User: What is the target, and where does the binder sit on it?

Advisor: The target is the N-terminal domain of Rho termination factor from Clostridiaceae. The binder, an antibody Fv, is modelled against two stretches of it: a loop with its flanking helices near the start of the chain, and a helical segment near the end. All structures and outcomes here are computed predictions, not measurements.

User: Here is the target sequence: MTNDEIYKRIIVMTSVKGAIAYIKTCDIKKSDLSKLCKRYNINIVEGKATKEEIIDRFVKETLGVKLRKKAINKYNTK

And here is the starting design: VH: EVQLVESGGGLVQPGGSLRLSCAASGFTFSDFNMNWVRQAPGKGLEWVGEIYSKADWSTTHYAESVKGRFTISRDDSKNSLYLQMNSLKTEDTAVYYCARIPSSDTVLEGDDYLTDPWGQGTTVTVSS VL: DIVMTQTPLSLSVTPGQPASISCKSSQSLVLLGGRDALNWVLQKPGQSPQRLIYEASNRDSGVPDRFSGSGSGTDFTLKISRVEAEDVGVYYCMQDKSPYTFGQGTKLEIK

Predicted structure:
């Protein structure tokens, strides 16, 4: 599974918790996660972060931002 | 009416295997995350694992105590949830419930998850 | 994992008197959108568990209004304003922000 394909699968999901679990099943290397973060402008100090911290940050900065924006729109406009 | 019915429990020796089933009806099964929760005799509830909806790629996640030994799967065409239990230990002795536990972390609106159906449970006994 | 700690673990109450159960989480349960991922579940003797409260304070359909949930973040409380005989059982708090975890349970008995 390519790095671009992982992002495409993640960004359509409905749950941050689910997406974190999904990436953990992908058997992706820490270096590949760092490349994903760089591609999507997510600044990570690779040498000081665990693989799990990078996964968490990646999901929160991509899917999490998308879902938070949707949630804010629901609560603020209602 | 939403229903969940577990089956497949029984007596098995340590190191053995057992497969549990949960038949679902009364809702669009593929839209929901499904869970296994167990309760050892005289003890509290323990989450075993979760399989996410079809929209979340049917992703699985497990409690550390069962990771590598248990596998959750679903067949959305049969409205069925499964728990494959391998390398069973005496500590796995419990009543096993299947449950539709709504996830609070989705932003998709939610009256759809107001009910929290649990099955009646199936008993697994792991004993020499 | 998020650890859920309940107090007390056992509670014996005279009918008609109030009861209060505390639940503390090892991490914040606040979700995107500001909701709390905290549920209260009751298991009556010989029955399957049933949810009473979701998102810290919302009663499920059919739950009497003598049950109320409160709190936010890491500290949550379930209150029963007037305990009735049908309220006996074990009460669990459960978080659904991360892989689900339950508190140890609080057994409610009638004196």
């Amino acid at each position: 599974m390519t790095n671009d394909e992982i992002y495409k699968r993640i960004i359509v999901m409905t749950s941050v918790k689910g997406a974190i679990a999904y990436i953990k099943t992908c058997d992706i290397k820490k270096s590949d996660l760092s490349k994903l973060c760089k591609r999507y402008n997510i600044n990570i100090v690779e040498g000081k972060a665990t693989k799990e911290e990078i996964i968490d940050r990646f999901v929160k900065e991509t899917l999490g931002v998308k879902l938070r924006k949707k949630a804010i729109n629901k609560y603020n406009t209602k | 009416e939403v229903q969940l019915v577990e089956s497949g429990g029984g007596l098995v020796q340590p190191g053995g295997s057992l497969r549990l089933s949960c038949a679902a009806s009364g809702f669009t099964f593929s839209d929901f995350n499904m869970n296994w929760v167990r309760q050892a005799p005289g003890k509290g509830l323990e989450w075993v694992g979760e399989i996410y909806s079809k929209a979340d790629w049917s992703t699985t996640h497990y409690a550390e105590s069962v990771k590598g030994r248990f596998t959750i799967s679903r067949d959305d065409s049969k409205n069925s949830l499964y728990l494959q239990m391998n390398s069973l230990k005496t500590e796995d002795t419990a009543v096993y419930y299947c449950a539709r536990i709504p996830s609070s972390d989705t932003v998709l609106e939610g009256d759809d998850y107001l009910t929290d159906p649990w099955g009646q449970g199936t008993t697994v006994t792991v004993s020499s | 994992d998020i650890v859920m700690t309940q107090t007390p673990l056992s509670l014996s109450v005279t009918p008609g008197q109030p009861a209060s159960i505390s639940c503390k989480s090892s991490q914040s349960l606040v979700l995107l959108g500001g909701r709390d991922a905290l549920n209260w579940v009751l298991q009556k003797p010989g029955q399957s568990p049933q949810r009473l409260i979701y998102e810290a304070s919302n009663r499920d359909s059919g739950v009497p209004d003598r049950f109320s949930g409160s709190g936010s973040g890491t500290d949550f409380t379930l209150k029963i304003s007037r305990v009735e005989a049908e309220d006996v059982g074990v009460y669990y708090c459960m978080q659904d922000k991360s892989p689900y975890t339950f508190g140890q349970g609080t057994k409610l008995e009638i004196k």

Numbering each chain sequentially, with no antibody scheme, what touches what?

Advisor: Heavy CDR2 covers the first stretch, from target Arg9 to Tyr22. Heavy CDR3 reaches both target Ser15 and the later helix around Leu67, Lys70 and Ala71. Light CDR1 meets that helix too, as far as target Tyr75.

User: What happens on swapping heavy tyrosine 52 to tryptophan and heavy valine 107 to tyrosine?

Advisor: This variant is predicted to bind far more weakly than the start. Heavy Tyr52 lies against target Ser15, Lys17 and Gly18, while heavy Val107 rests on target Leu67, Lys70 and Ala71. Both replacements are larger and may crowd the interface, but the variant cannot be placed reliably, and neither swap can be singled out.

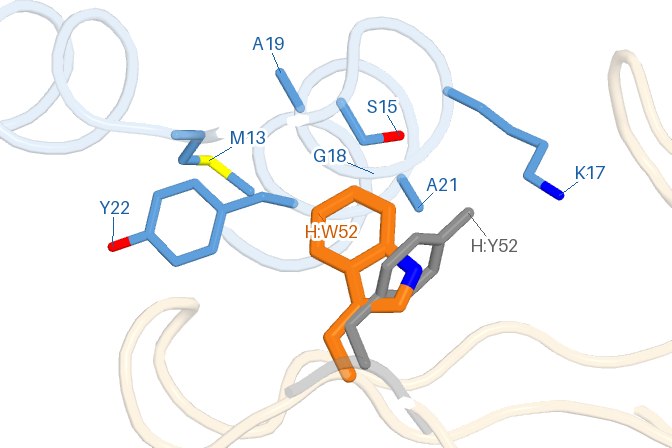
Heavy tyrosine 52 (gray) to tryptophan (orange) is overlaid on the earlier pose, with target residues including Ser15, Lys17 and Gly18 in blue. Each close-up shows one of several predicted models, with close polar atoms joined by dashes; the text follows the consensus of the predictions, so the two can differ.

User: And light tyrosine 100 to tryptophan?

Advisor: The modelled interaction gets much weaker. Light Tyr100, in CDR3, only grazes target Lys17, and the tryptophan variant has no dependable pose, so the contacts do not explain so large a loss.

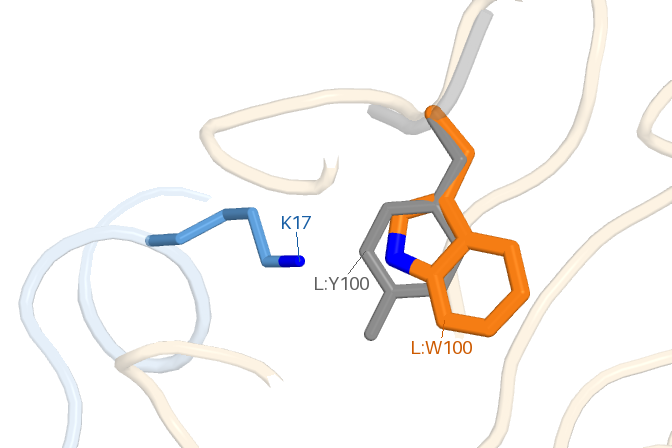
Light tyrosine 100 to tryptophan is overlaid on the earlier pose beside target Lys17.

User: What about heavy valine 107 to lysine?

Advisor: That swap is predicted to diminish binding. Valine offers a nonpolar surface to target Leu67 and Ala71, whereas lysine would bring a positive charge near target Lys70 and Lys74. Repulsion is plausible, though the new arrangement is uncertain.

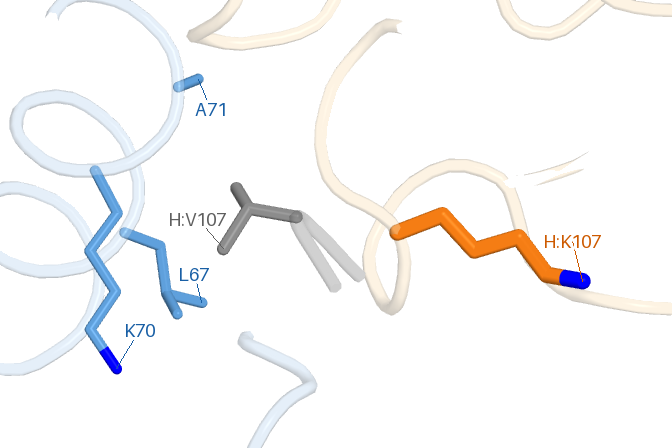
Heavy valine 107 to lysine is shown with target Leu67, Lys70 and Ala71.

User: How does heavy glutamate 50 to arginine fare?

Advisor: Predicted binding stays about the same, so the swap is not kept. Heavy Glu50, in CDR2, forms a salt bridge with target Lys17, which arginine hardly reaches. The pose shifts, and heavy CDR3 loses some packing against target Ser15 and Lys70. That the charge can be reversed suggests this salt bridge contributes little.

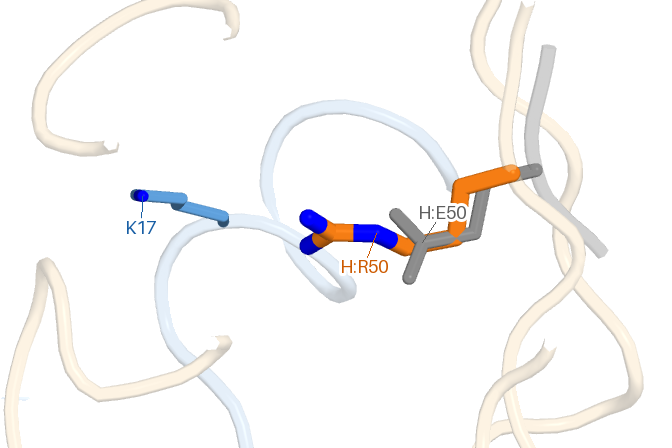
Heavy glutamate 50 to arginine appears next to target Lys17.

User: Suppose heavy tyrosine 52 to phenylalanine comes with heavy tryptophan 57 to glycine?

Advisor: The pair is predicted to diminish binding sharply, leaving no trustworthy pose. Phenylalanine lacks the hydroxyl with which heavy Tyr52 hydrogen-bonds to the backbone of target Gly18. Glycine removes the ring of heavy Trp57, which covers target Arg9, Met13 and Tyr22 and hydrogen-bonds to the Arg9 backbone. Either loss could matter.

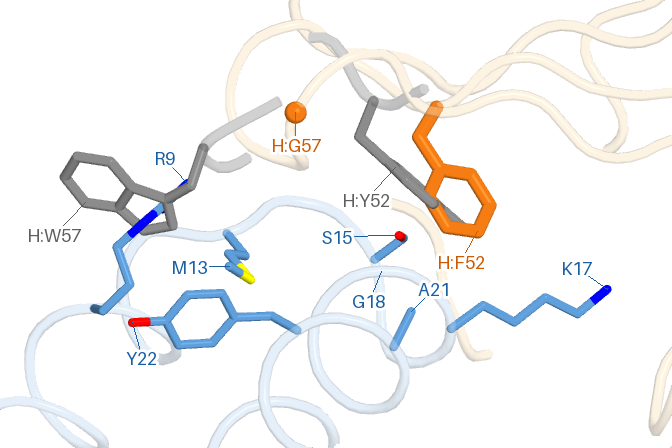
Heavy tyrosine 52 to phenylalanine and tryptophan 57 to glycine are shown with target Arg9, Met13, Gly18 and Tyr22.

User: What does heavy threonine 59 to histidine do?

Advisor: It is predicted to bind more weakly. Heavy Thr59, in CDR2, sits against target Ala21 and Tyr22. A broader, polar ring may fit poorly on that helix surface, although its placement is unresolved.

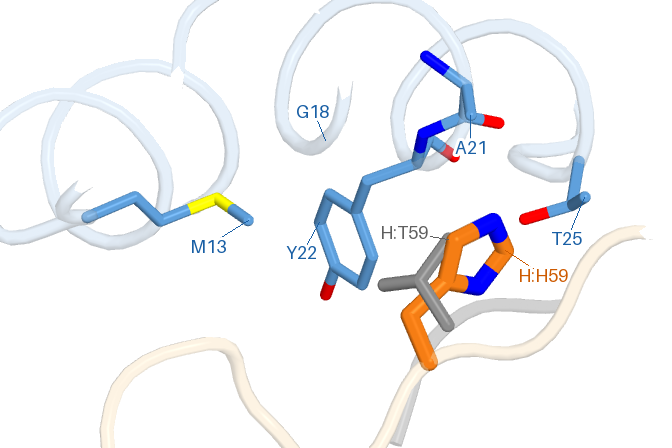
Heavy threonine 59 to histidine is drawn near target Gly18, Ala21 and Tyr22.

User: And heavy valine 107 to leucine with light arginine 35 to isoleucine?

Advisor: The modelled interaction is essentially unchanged, and the start remains the best design so far. Heavy Leu107 still meets target Leu67, Lys70 and Ala71, but loses the hydrogen bond from its backbone to target Lys74. Light Ile35, in CDR1, only brushes target Tyr75, where arginine both packs and hydrogen-bonds. The swaps may each be neutral, or they may offset one another.

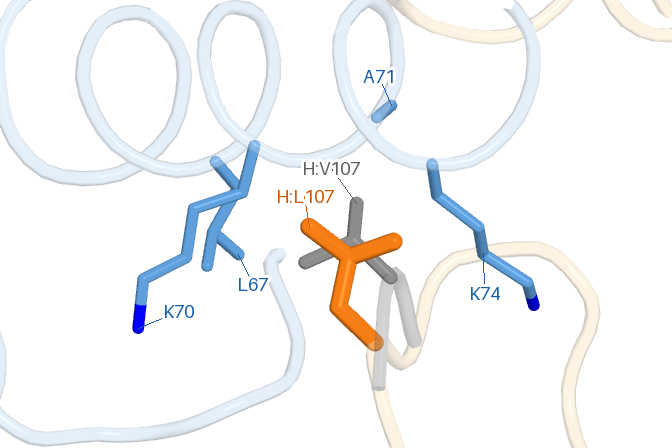
Heavy valine 107 to leucine is shown against target Leu67, Lys70, Ala71 and Lys74.

User: What about heavy valine 107 to phenylalanine?

Advisor: This swap is predicted to boost binding, giving a new best design so far. Heavy Phe107 keeps valine's packing partners, also leans on target Lys74, and makes a backbone-to-backbone hydrogen bond with target Thr14. It thus links both stretches of the site, which may explain the gain.

Nearby, heavy Glu109 gains a salt bridge with target Lys70, and heavy Asp112 a hydrogen bond to target Tyr75. Heavy Glu50 loses its salt bridge, and heavy Asp105 its packing against target Ser15.

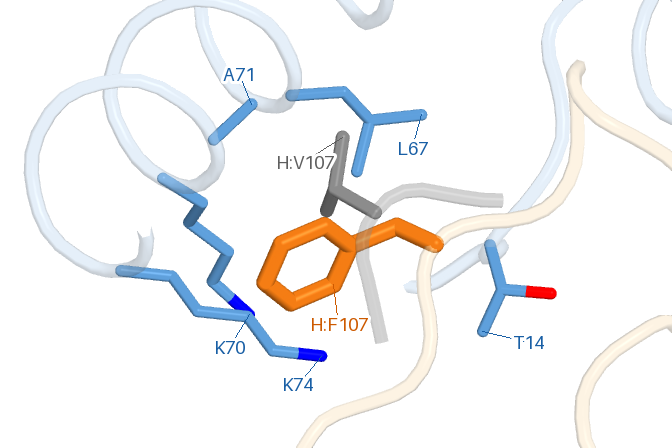
Heavy valine 107 to phenylalanine is shown among target Thr14, Leu67, Lys70, Ala71 and Lys74.

User: With heavy Phe107 kept, what comes of heavy alanine 55 to glutamine plus heavy threonine 106 to valine?

Advisor: The variant is predicted to bind far more tightly, and both swaps carry forward. Heavy Ala55, in CDR2, scarcely reaches target Val12 and Met13, while the longer glutamine hydrogen-bonds to the Val12 backbone and lies against target Thr14. Heavy position 106, in CDR3, only skims target Thr14 and Ser15 with either residue. Glutamine makes the visible new contacts, but the credit belongs to the pair.

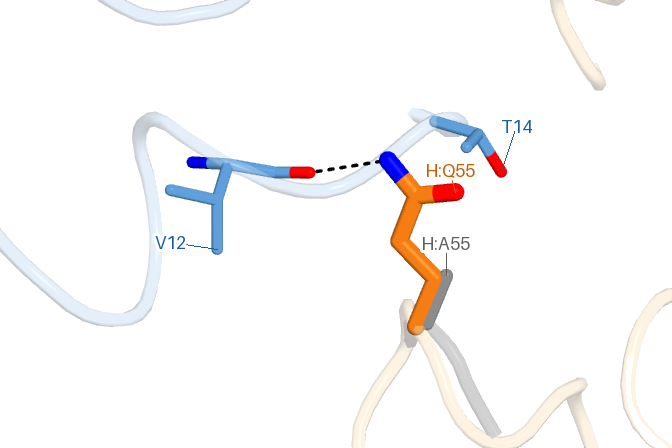
Heavy alanine 55 to glutamine appears beside target Val12 and Thr14.

User: On that design, how about heavy tyrosine 52 to lysine and heavy phenylalanine 107 to isoleucine?

Advisor: The modelled interaction gets far weaker, with no reliable placement. The variant gives up one aromatic ring against target Gly18 and another against target Leu67, Lys70, Ala71 and Lys74. Lost packing, or a new positive charge near target Lys17, could be responsible.

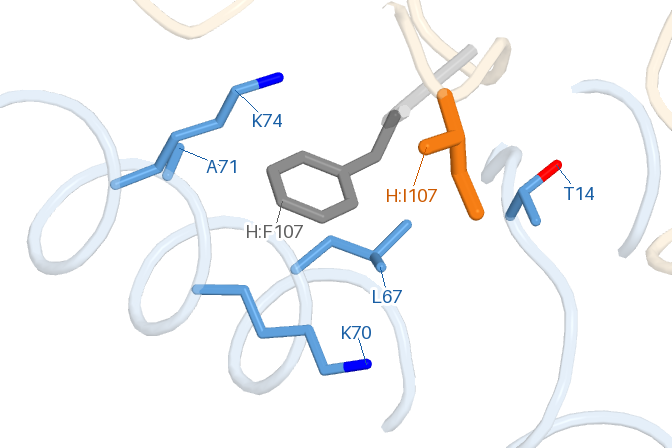
Heavy phenylalanine 107 to isoleucine is overlaid on the earlier pose with target Thr14, Leu67, Lys70, Ala71 and Lys74.

User: And heavy threonine 59 to glutamate?

Advisor: It is predicted to diminish binding greatly. Threonine's neighbours, target Ala21 and Tyr22, offer a largely nonpolar surface, where a carboxylate would probably shed water with little in return. No firm pose is available to check that reading.

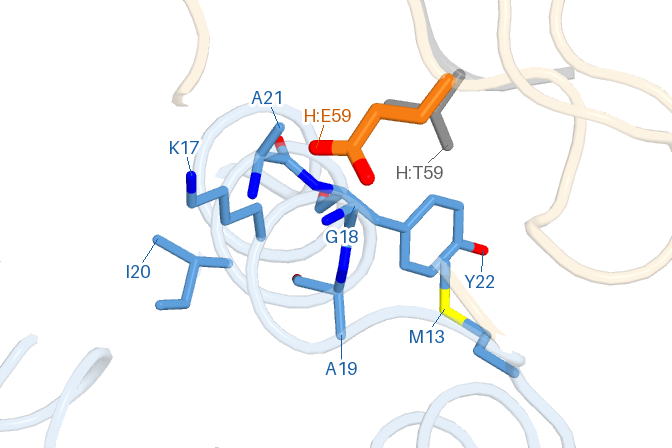
Heavy threonine 59 to glutamate is overlaid on the earlier pose near target Gly18, Ala21 and Tyr22.

User: What follows from heavy aspartate 56 to isoleucine?

Advisor: This variant is predicted to bind much more weakly. Heavy Asp56, in CDR2, nestles against target Met13 and Thr14, hydrogen-bonding to both the backbone and side chain of Thr14. Isoleucine's side chain can make neither bond, a likely cause, though its own contacts remain unclear.

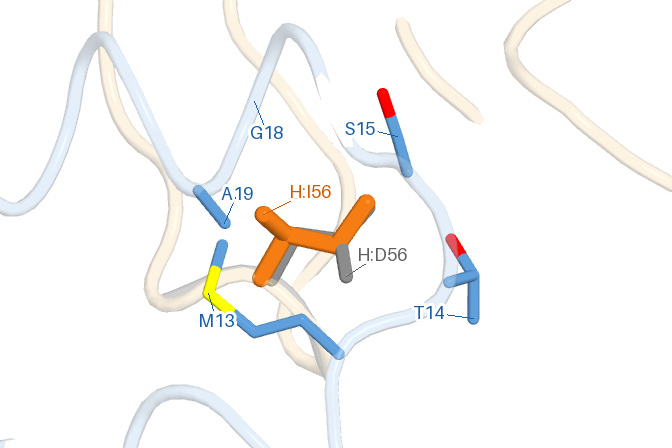
Heavy aspartate 56 to isoleucine is overlaid on the earlier pose by target Met13, Thr14 and Ser15.

User: How about heavy threonine 59 to tyrosine with light lysine 97 to glutamate?

Advisor: The modelled interaction gets weaker. Heavy Tyr59 meets target Ala21 and Tyr22 just as threonine does, and light position 97, in CDR3, stays at the fringe of target Lys17 with either charge. Heavy Asp105 loses its hydrogen bond to target Ser15, which may contribute but cannot be traced to one swap.

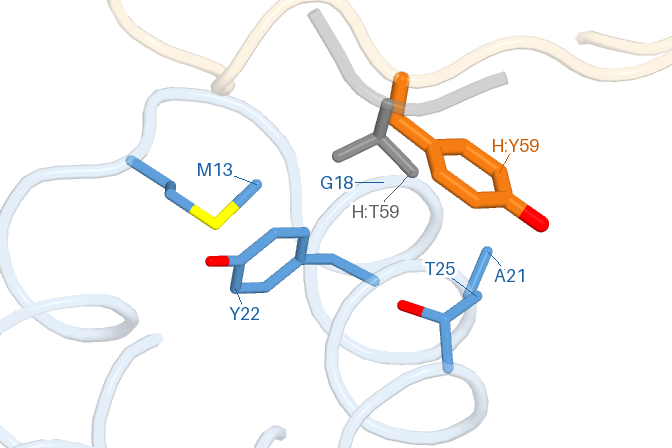
Heavy threonine 59 to tyrosine is shown with target Ala21, Tyr22 and Thr25.

User: And heavy threonine 59 to leucine?

Advisor: Leucine is predicted to diminish binding. It still touches target Tyr22 but trades target Ala21 for Gly18. Being nonpolar seems insufficient here, perhaps because the longer side chain cannot sit where threonine does.

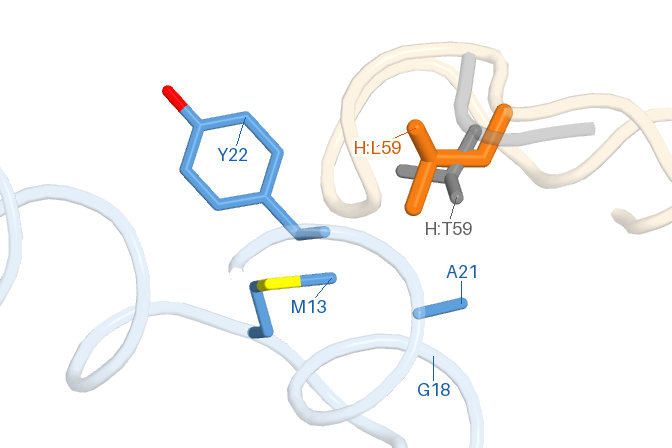
Heavy threonine 59 to leucine is drawn with target Met13, Gly18, Ala21 and Tyr22.

User: And heavy threonine 59 to valine?

Advisor: The modelled interaction gets stronger, making this the best design so far. Valine retains the contacts with target Ala21 and Tyr22, and heavy Tyr52 regains packing against target Ser15. Valine has nearly threonine's shape, with a methyl in place of the hydroxyl. Alongside the histidine, glutamate, tyrosine and leucine variants, this suggests a preference for a small, beta-branched, nonpolar side chain.

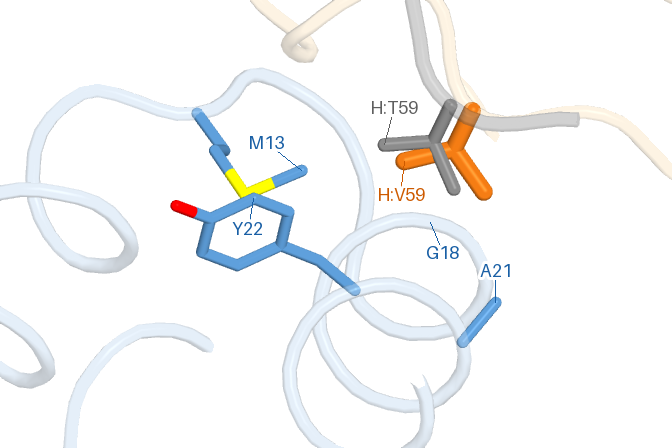
Heavy threonine 59 to valine is drawn with target Met13, Gly18, Ala21 and Tyr22.

User: With heavy Val59 kept, what about heavy aspartate 56 to valine and heavy leucine 108 to aspartate?

Advisor: The variant is predicted to bind far more weakly and has no well-defined pose. Valine, like isoleucine, cannot supply aspartate's hydrogen bonds to target Thr14. Heavy Leu108, in CDR3, bonds to target Lys74 through its backbone, which aspartate could do in principle, so that swap's share is unknown.

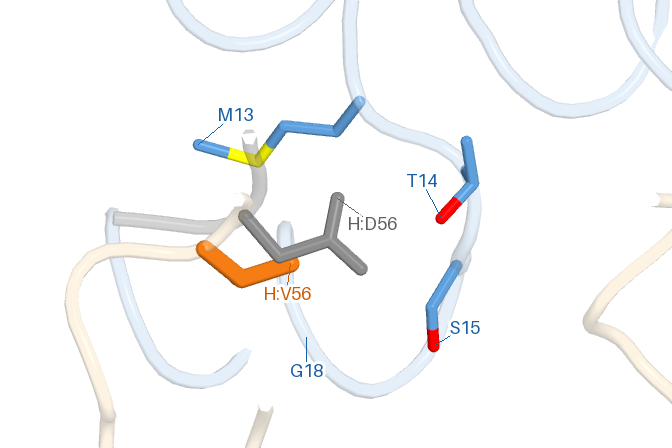
Heavy aspartate 56 to valine appears with target Met13, Thr14, Ser15 and Gly18.

User: What happens with heavy tryptophan 57 to glycine and heavy valine 59 to threonine?

Advisor: Together they are predicted to diminish binding steeply. Heavy Gly57 retains almost none of tryptophan's contact with target Arg9, Met13 and Tyr22, while heavy Thr59 still meets target Ala21 and Tyr22. The backbones of heavy Lys54 and Gln55 pick up hydrogen bonds to target Arg9, but heavy Gln55 and Asp56 lose packing on target Thr14 and Met13, respectively. Threonine undoes an earlier gain, and the missing ring probably adds to the loss, though no variant removes it alone.

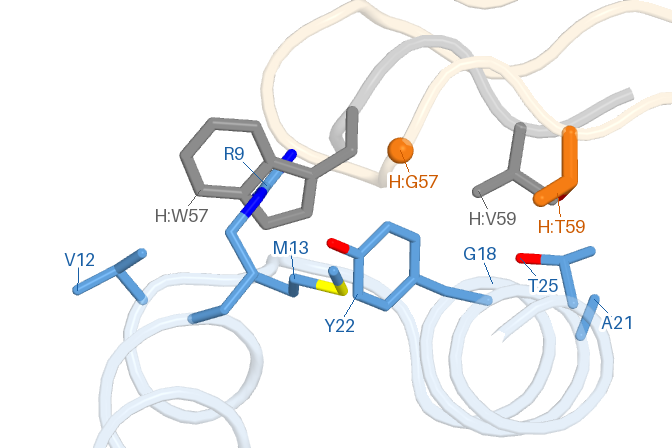
Heavy tryptophan 57 to glycine and valine 59 to threonine are shown with target Arg9, Met13, Ala21 and Tyr22.

User: Which design ranks best overall?

Advisor: The one with four heavy-chain swaps: alanine 55 to glutamine, threonine 59 to valine, threonine 106 to valine and valine 107 to phenylalanine. It is predicted to bind far more tightly than the start, and its interface is modelled with confidence.

Its sequence is: VH: EVQLVESGGGLVQPGGSLRLSCAASGFTFSDFNMNWVRQAPGKGLEWVGEIYSKQDWSVTHYAESVKGRFTISRDDSKNSLYLQMNSLKTEDTAVYYCARIPSSDVFLEGDDYLTDPWGQGTTVTVSS VL: DIVMTQTPLSLSVTPGQPASISCKSSQSLVLLGGRDALNWVLQKPGQSPQRLIYEASNRDSGVPDRFSGSGSGTDFTLKISRVEAEDVGVYYCMQDKSPYTFGQGTKLEIK

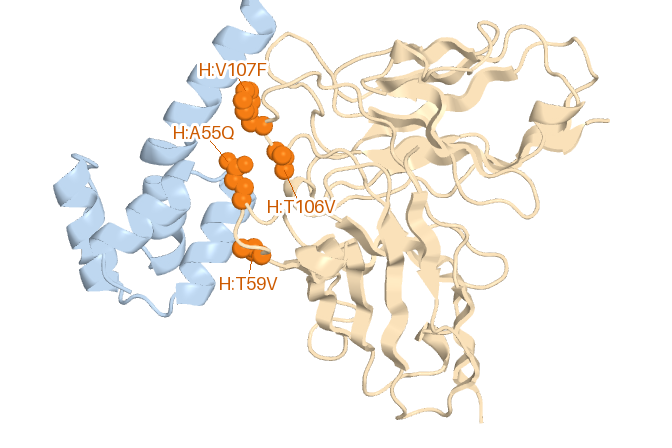
The whole final complex shows the target in pale blue and the binder in pale orange, with side chains that differ from the start as orange spheres.

User: So what does this target want from a binder?

Advisor: The predictions favor an interface carried by heavy CDR2 and CDR3. At the target's Val12 to Thr14, they favor hydrogen-bonding side chains: heavy Asp56, and heavy Gln55 in company with heavy Val106. Target Ala21 and Tyr22 suit a compact valine at heavy 59. The helix from target Leu67 to Lys74 suits phenylalanine at heavy 107, with heavy Glu109 and Asp112 pairing with target Lys70 and Lys74. Heavy Tyr52 over target Gly18 and heavy Trp57 across target Arg9, Met13 and Tyr22 look worth keeping, although that evidence comes from paired swaps.

The predictions argue against a nonpolar residue at heavy 56, a larger or charged one at heavy 59, lysine at heavy 107 and tryptophan at light 100. The salt bridge from heavy Glu50 to target Lys17 appears dispensable.